User: The target is a Uma2 family endonuclease from Hymenobacter sp. BRD67: MGKRYNSLSLAPTTAIEILSPTQALDLLITKIREFYFPAGVQSAWLIAPAVKSVYLFLPGQPAKVYGSGTLHDPITQFDVSLEALFK

The starting design is a 93-residue minibinder: MEAEEVFLRILKLLLKKKIKPDIFIRITAEDGGRKIIMLIRKSPDRVKIKFIVDNDKEFLPFIIKLLKERYIEPPKFKENPGALTFEYEFKKK

Predicted starting complex, target first:
């Protein structure tokens, strides 16, 4: 009952998480898949600066991992060059 | 530090790029347990950005300084016990 209301009030279109060295990668992945997507988030990024990588998540799909080149988010039409992001 | 620099690079890229209207993006970064959140709402004629920054003696002034280096106008902000929130608005040309 309260869960449905709280989920709707908290959902951005896209959630981007920037991983610090003290955070656990698997906990952020679990947050994306078990909380963000059920709450209505349509795409999520996990940015890992220490290894210069970005993970793009879409509901029901395996993560796309970028170590170079350009990430394209089909939900927002936002492109980001990894070179520009990690330079 | 790396997370804050990536955070600001995403902001710079978002301000330059064409993004679908009516998009709401939340970006979260953490450094040593200190958190900054950026909430970006784009409409056809403006971009509204809200920041929520942990109220830490050294972290908060550092973040404010970095944000001022990118923007001319001083932020409008509200102070809360655990965090400072402030908001920028940019009109599209």
């Amino acid at each position: 009952m309260g869960k449905r209301y709280n989920s709707l009030s908290l959902a951005p279109t896209t959630a981007i998480e920037i991983l610090s060295p003290t955070q656990a990668l698997d906990l952020l992945i679990t947050k994306i898949r078990e909380f963000y997507f059920p709450a209505g988030v349509q795409s999520a990024w996990l940015i890992a600066p220490a290894v210069k990588s970005v993970y793009l998540f879409l509901p029901g799909q395996p993560a796309k991992v970028y170590g170079s080149g350009t990430l394209h988010d089909p939900i927002t039409q936002f492109d980001v060059s990894l070179e520009a992001l990690f330079k | 530090m790396e997370a804050e620099e990536v955070f600001l690079r995403i902001l710079k890229l978002l301000l330059k790029k064409k993004i679908k209207p009516d998009i709401f993006i939340r970006i979260t970064a953490e450094d040593g347990g200190r958190k900054i959140i950026m909430l970006i709402r784009k409409s056809p004629d403006r971009v509204k950005i809200k920041f929520i920054v942990d109220n830490d003696k050294e972290f908060l002034p550092f973040i404010i300084k970095l944000l001022k280096e990118r923007y001319i106008e001083p932020p409008k902000f509200k102070e809360n016990p655990g965090a400072l929130t402030f908001e920028y608005e940019f009109k599209k040309k």

Where do they meet?

Model: The binder's first strand pairs with the target backbone from T13 to I18. Its first helix covers a hydrophobic patch including target I18, I47, F78 and L85, and the intervening loop reaches target I75 and T76. All structures and binding effects here are computed predictions, so experiments might show something different.

User: Binder K17, in the loop, touches target F78, and binder I25, in the strand, touches target I16. Which way do K17->Q and I25->V shift affinity?

Model: Upward; predicted affinity rises, and this design becomes the baseline. Binder Q17 hydrogen-bonds to the backbone of target D79, while the valine still meets target I16. The new bond may help, but neither mutation is tested alone.

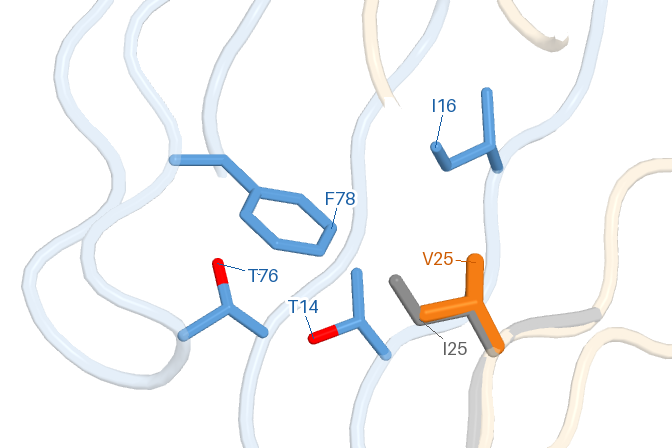
Binder I25->V near target T14, I16, T76 and F78, with the old side chain gray, the new one orange and target residues blue. Throughout, dashed lines are the polar contacts of just the one model drawn; the text counts only contacts that most of the models share.

User: Binder E2, near the N-terminus, touches target P49, and strand residue I23 now touches target T76. Do E2->M and I23->F cost any binding?

Model: No cost; predicted binding holds, and the baseline stays. The methionine makes no lasting contact, and the phenylalanine shifts to target F78, perhaps trading one contact for an equivalent.

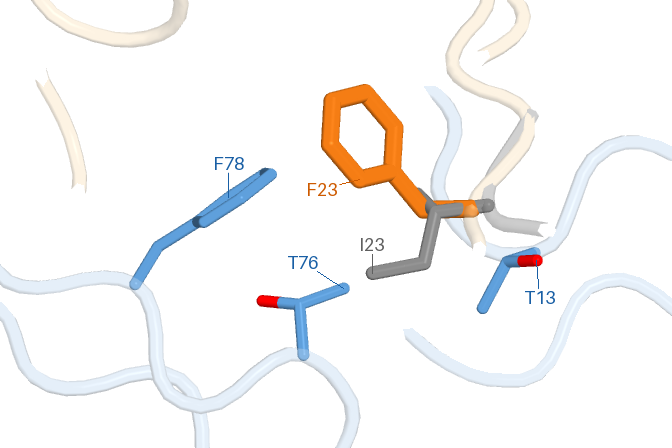
Binder I23->F near target T13, T76 and F78.

User: Binder helix residue L14 rests on target F78, and strand residue I27 on target I16. True or false: the design with L14->V and I27->L binds about as well as the baseline?

Model: False; it is predicted to bind worse. Both positions keep their partners, and the leucine adds target I18, but binder E30 loses its hydrogen bond to target Q23. Altered branching may disturb the fit.

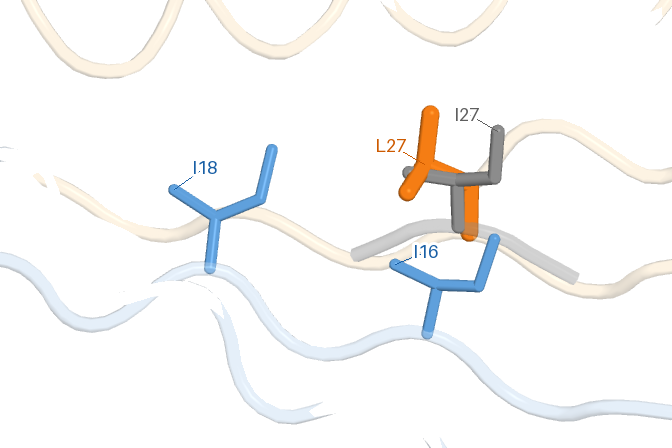
Binder I27->L near target I16 and I18.

User: Binder E30, in the strand, hydrogen-bonds to target S20 and Q23. Does E30->L strengthen or weaken the complex?

Model: It weakens the modelled complex. Leucine still touches target Q23 but loses both bonds, suggesting that this spot needs a polar partner.

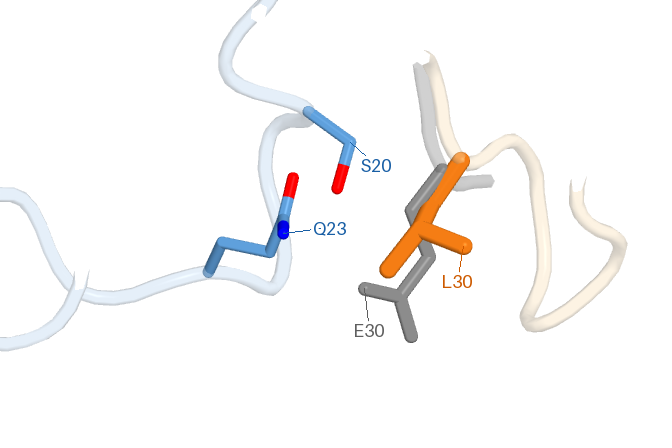
Binder E30->L near target S20 and Q23.

User: Binder R9, in the helix, lies against target L85 and K87 and bonds to both backbones. Which way does R9->N move affinity?

Model: Neither way; predicted affinity is about unchanged, so the baseline keeps arginine. Asparagine retains the contact and hydrogen bond with target L85, which may be enough.

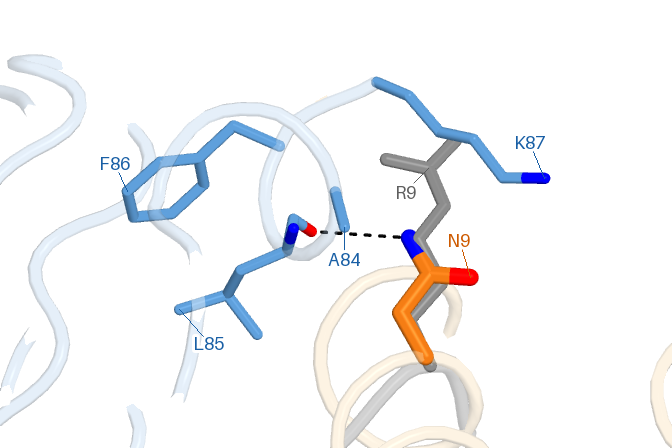
Binder R9->N near target A84, L85, F86 and K87.

User: Binder I23 touches target T76. Does I23->L cost us anything?

Model: No, it gains predicted binding and joins the baseline. Leucine reaches target T13, T76 and F78 together. Its branch lies farther from the backbone than isoleucine's, which probably suits this recess.

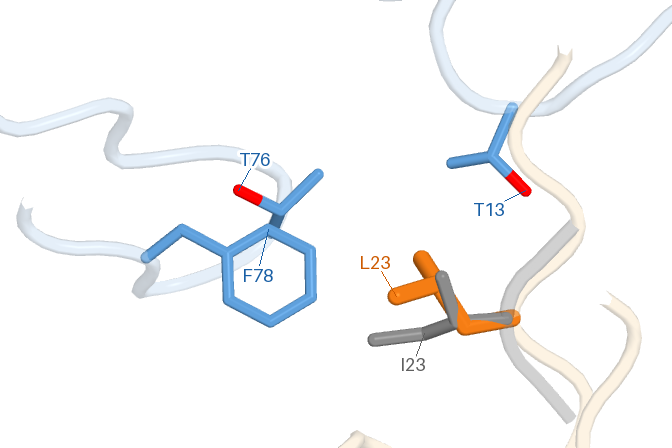
Binder I23->L near target T13, T76 and F78.

User: L23->R replaces that leucine between target T13, T76 and F78. True or false: binding stays about equal?

Model: False; predicted binding is far worse. Arginine keeps target T13 and bonds to the backbone of target I75, but leaves target T76 and F78, while binder K20 loses its own bond to that backbone. A long, charged side chain probably fits poorly here.

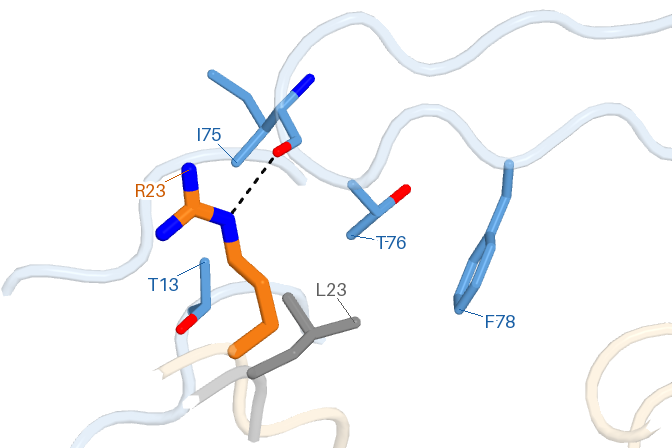
Binder L23->R near target T13, I75, T76 and F78.

User: Binder R9 bonds to target L85 and K87, and binder L14 touches target F78. Do R9->M and L14->F strengthen or weaken the complex?

Model: They are predicted to weaken it greatly. Methionine touches target L85 without either hydrogen bond, and phenylalanine meets target I16 and F78. Lost bonds, crowding by the ring, or both could be responsible.

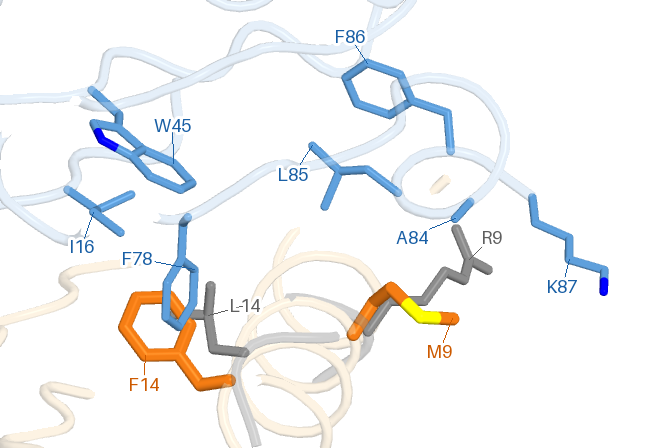
Binder R9->M and L14->F near target I16, F78, L85 and K87.

User: Binder I10, in the helix, sits against target W45, V80 and L85, and binder I27 against target I16 and I18. Where do I10->S and I27->M take affinity?

Model: Downward; affinity is expected to drop. Methionine keeps both partners, but serine only grazes target I18, I47 and L85. A small polar residue probably leaves this hydrophobic patch underfilled, though the methionine may also contribute.

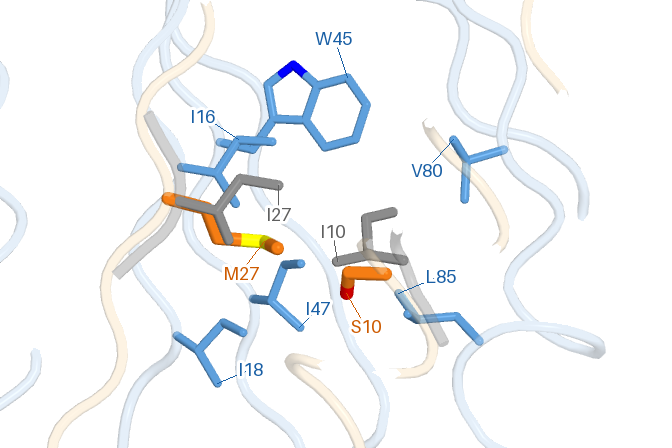
Binder I10->S and I27->M near target I16, I18, W45, I47, V80 and L85.

User: Does I10->L, at that same contact with target W45, V80 and L85, sacrifice any binding?

Model: No; computed binding holds, and the baseline is unchanged. Leucine keeps target V80 and L85 and exchanges target W45 for I16, so similar hydrophobic bulk seems sufficient.

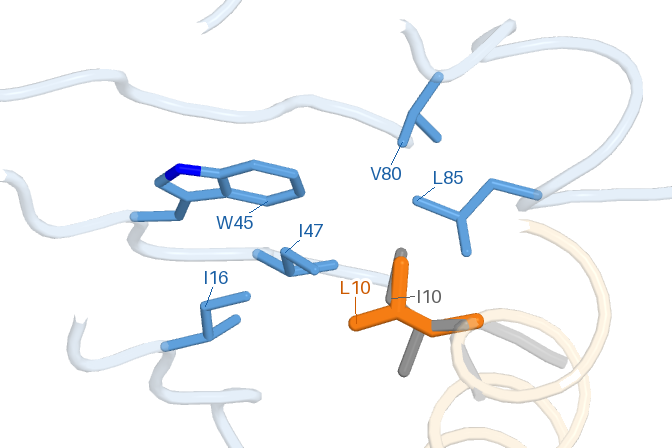
Binder I10->L near target I16, W45, I47, V80 and L85.

User: Binder L23 contacts target T13, T76 and F78. Binder R26, in the strand, touches target P12 and pairs with the backbone of target T14 and I16. True or false: L23->Q with R26->Q matches the baseline?

Model: False; predicted binding is worse. Binder Q26 preserves those contacts, but binder Q23 only brushes the target, and binder K20 loses its bond to target I75. Poorer packing at binder position 23 is the likelier cause.

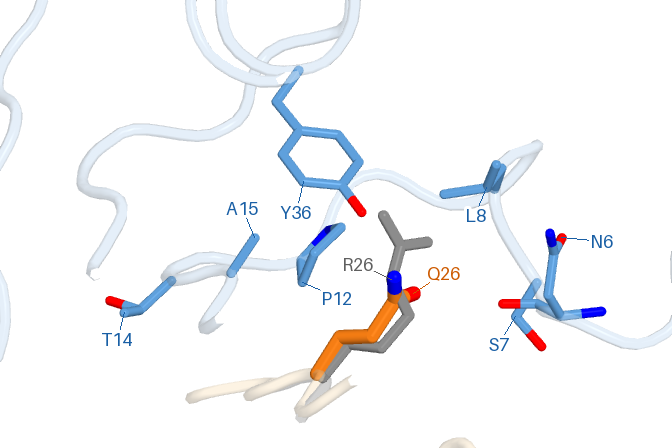
Binder R26->Q near target P12, T14, A15 and Y36.

User: With binder R26 paired to target T14 and I16, does R26->P strengthen or weaken the complex?

Model: It weakens the predicted complex severely. No reliable bound arrangement emerges, so the new contacts are unknown. Proline lacks a backbone amide hydrogen and constrains the chain, which probably breaks the strand pairing.

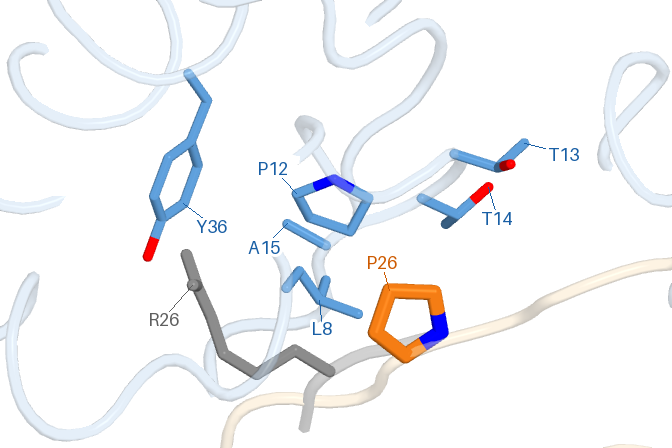
Binder R26->P near target P12, T13, T14 and A15.

User: Binder F7, in the helix, touches target I18. Binder F24, in the strand, touches target A11 and P12 and pairs with target T13 and T14. Which way do F7->L and F24->V shift affinity?

Model: Upward; predicted affinity rises, and both enter the baseline. Leucine keeps target I18, which binder A3 now reaches too. Valine gives up target A11 but retains the rest. Its preference for strands, or a closer fit of the helix, might explain the gain.

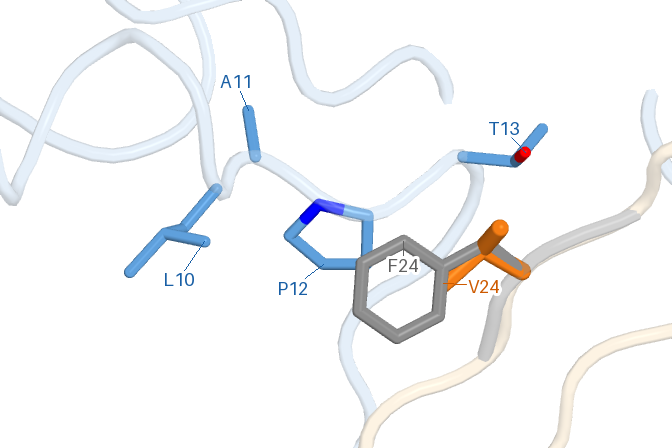
Binder F24->V near target L10, A11, P12 and T13.

User: Binder R9 bonds to target L85 and K87, and its helix neighbor L13 touches target A84 and L85. Do R9->N and L13->I cost anything?

Model: Yes, some predicted binding is lost. Asparagine keeps both bonds and isoleucine adds target V80, so the contacts offer little explanation. R9->N alone is neutral on an earlier baseline, which casts suspicion on isoleucine, a poorer helix former than leucine.

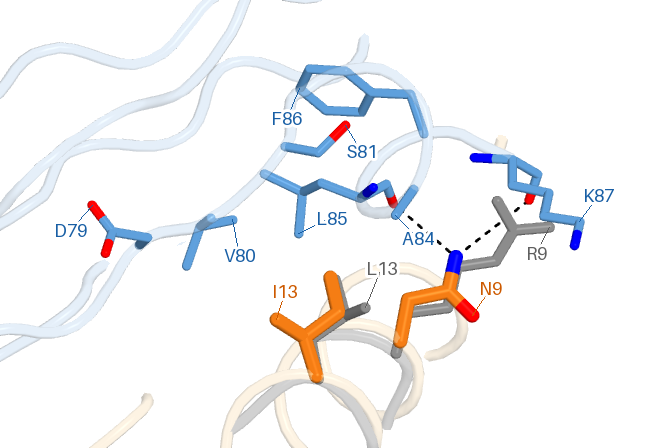
Binder R9->N and L13->I near target V80, A84, L85 and K87.

User: Binder K20, in the loop, bonds to target I75 and touches target T76, while binder V24 rests on target P12. True or false: K20->L with V24->F binds about like the baseline?

Model: False; modelled binding is worse. Phenylalanine adds target L10 and A11, but leucine loses the hydrogen bond and hardly reaches the target. A looser loop may be responsible, though restoring the ring could also hurt.

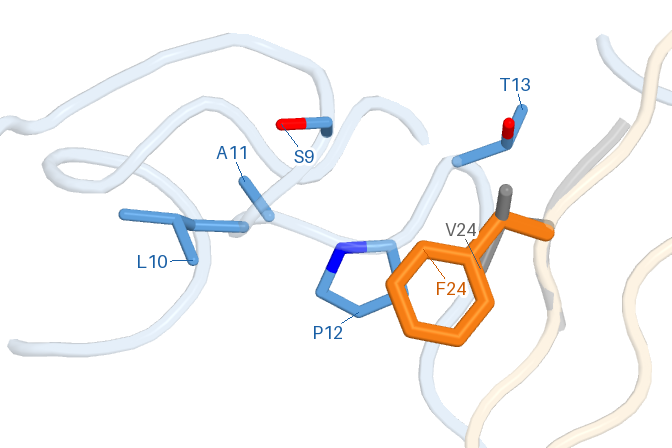
Binder V24->F near target L10, A11, P12 and T13.

User: Binder R9 bonds to target L85 and K87, and binder V25 touches target I16. Do R9->F and V25->Y strengthen or weaken the complex?

Model: They are predicted to weaken it. Phenylalanine lies on target A84 and L85 without hydrogen bonds, and tyrosine leaves target I16 for T14, T76 and F78. Binder V6 and I10 both lose target L85, suggesting that the added bulk displaces the helix.

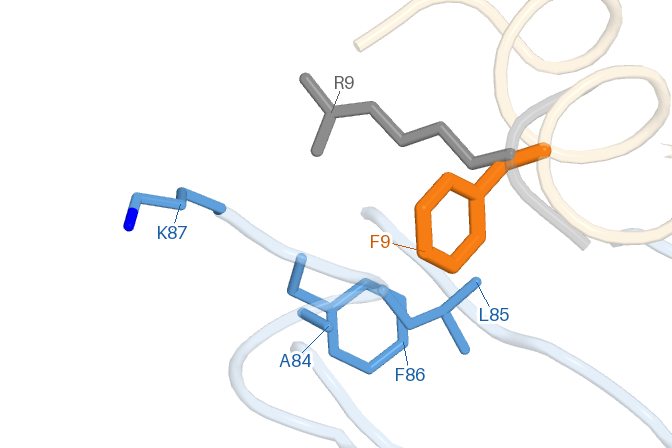
Binder R9->F near target A84, L85, F86 and K87.

User: Which design is best overall, and what does this target want?

Model: The best carries F7->L, K17->Q, I23->L, F24->V and I25->V, and is predicted to bind far better than the start, with a confidently modelled interface: MEAEEVLLRILKLLLKQKIKPDLVVRITAEDGGRKIIMLIRKSPDRVKIKFIVDNDKEFLPFIIKLLKERYIEPPKFKENPGALTFEYEFKKK

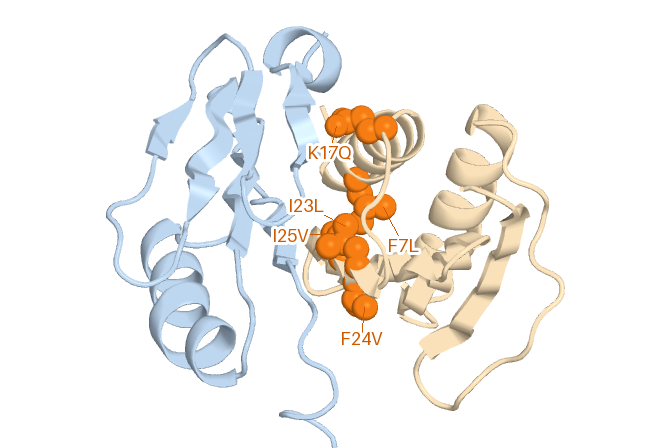
The final complex, with the target pale blue, the binder pale orange and side chains that differ from the start as orange spheres.

The predictions favor a binder strand whose backbone at positions 24, 26 and 28 pairs with target T13 through I18. Leucine suits binder position 23, against target T13, T76 and F78, and glutamate at binder position 30 supplies a hydrogen bond to target Q23. Compact hydrophobic residues at binder positions 7, 24 and 25 also appear suitable, on the evidence of paired mutations.

In the binder's helix, they favor isoleucine or leucine at 10 and keeping leucine at 13 and 14. Around that core, binder positions 9, 17 and 20 seem best served by side chains that donate hydrogen bonds to the target backbone. They disfavor proline in the paired strand, charged or polar residues at binder position 23, and swapping hydrogen-bonding side chains for hydrophobic ones.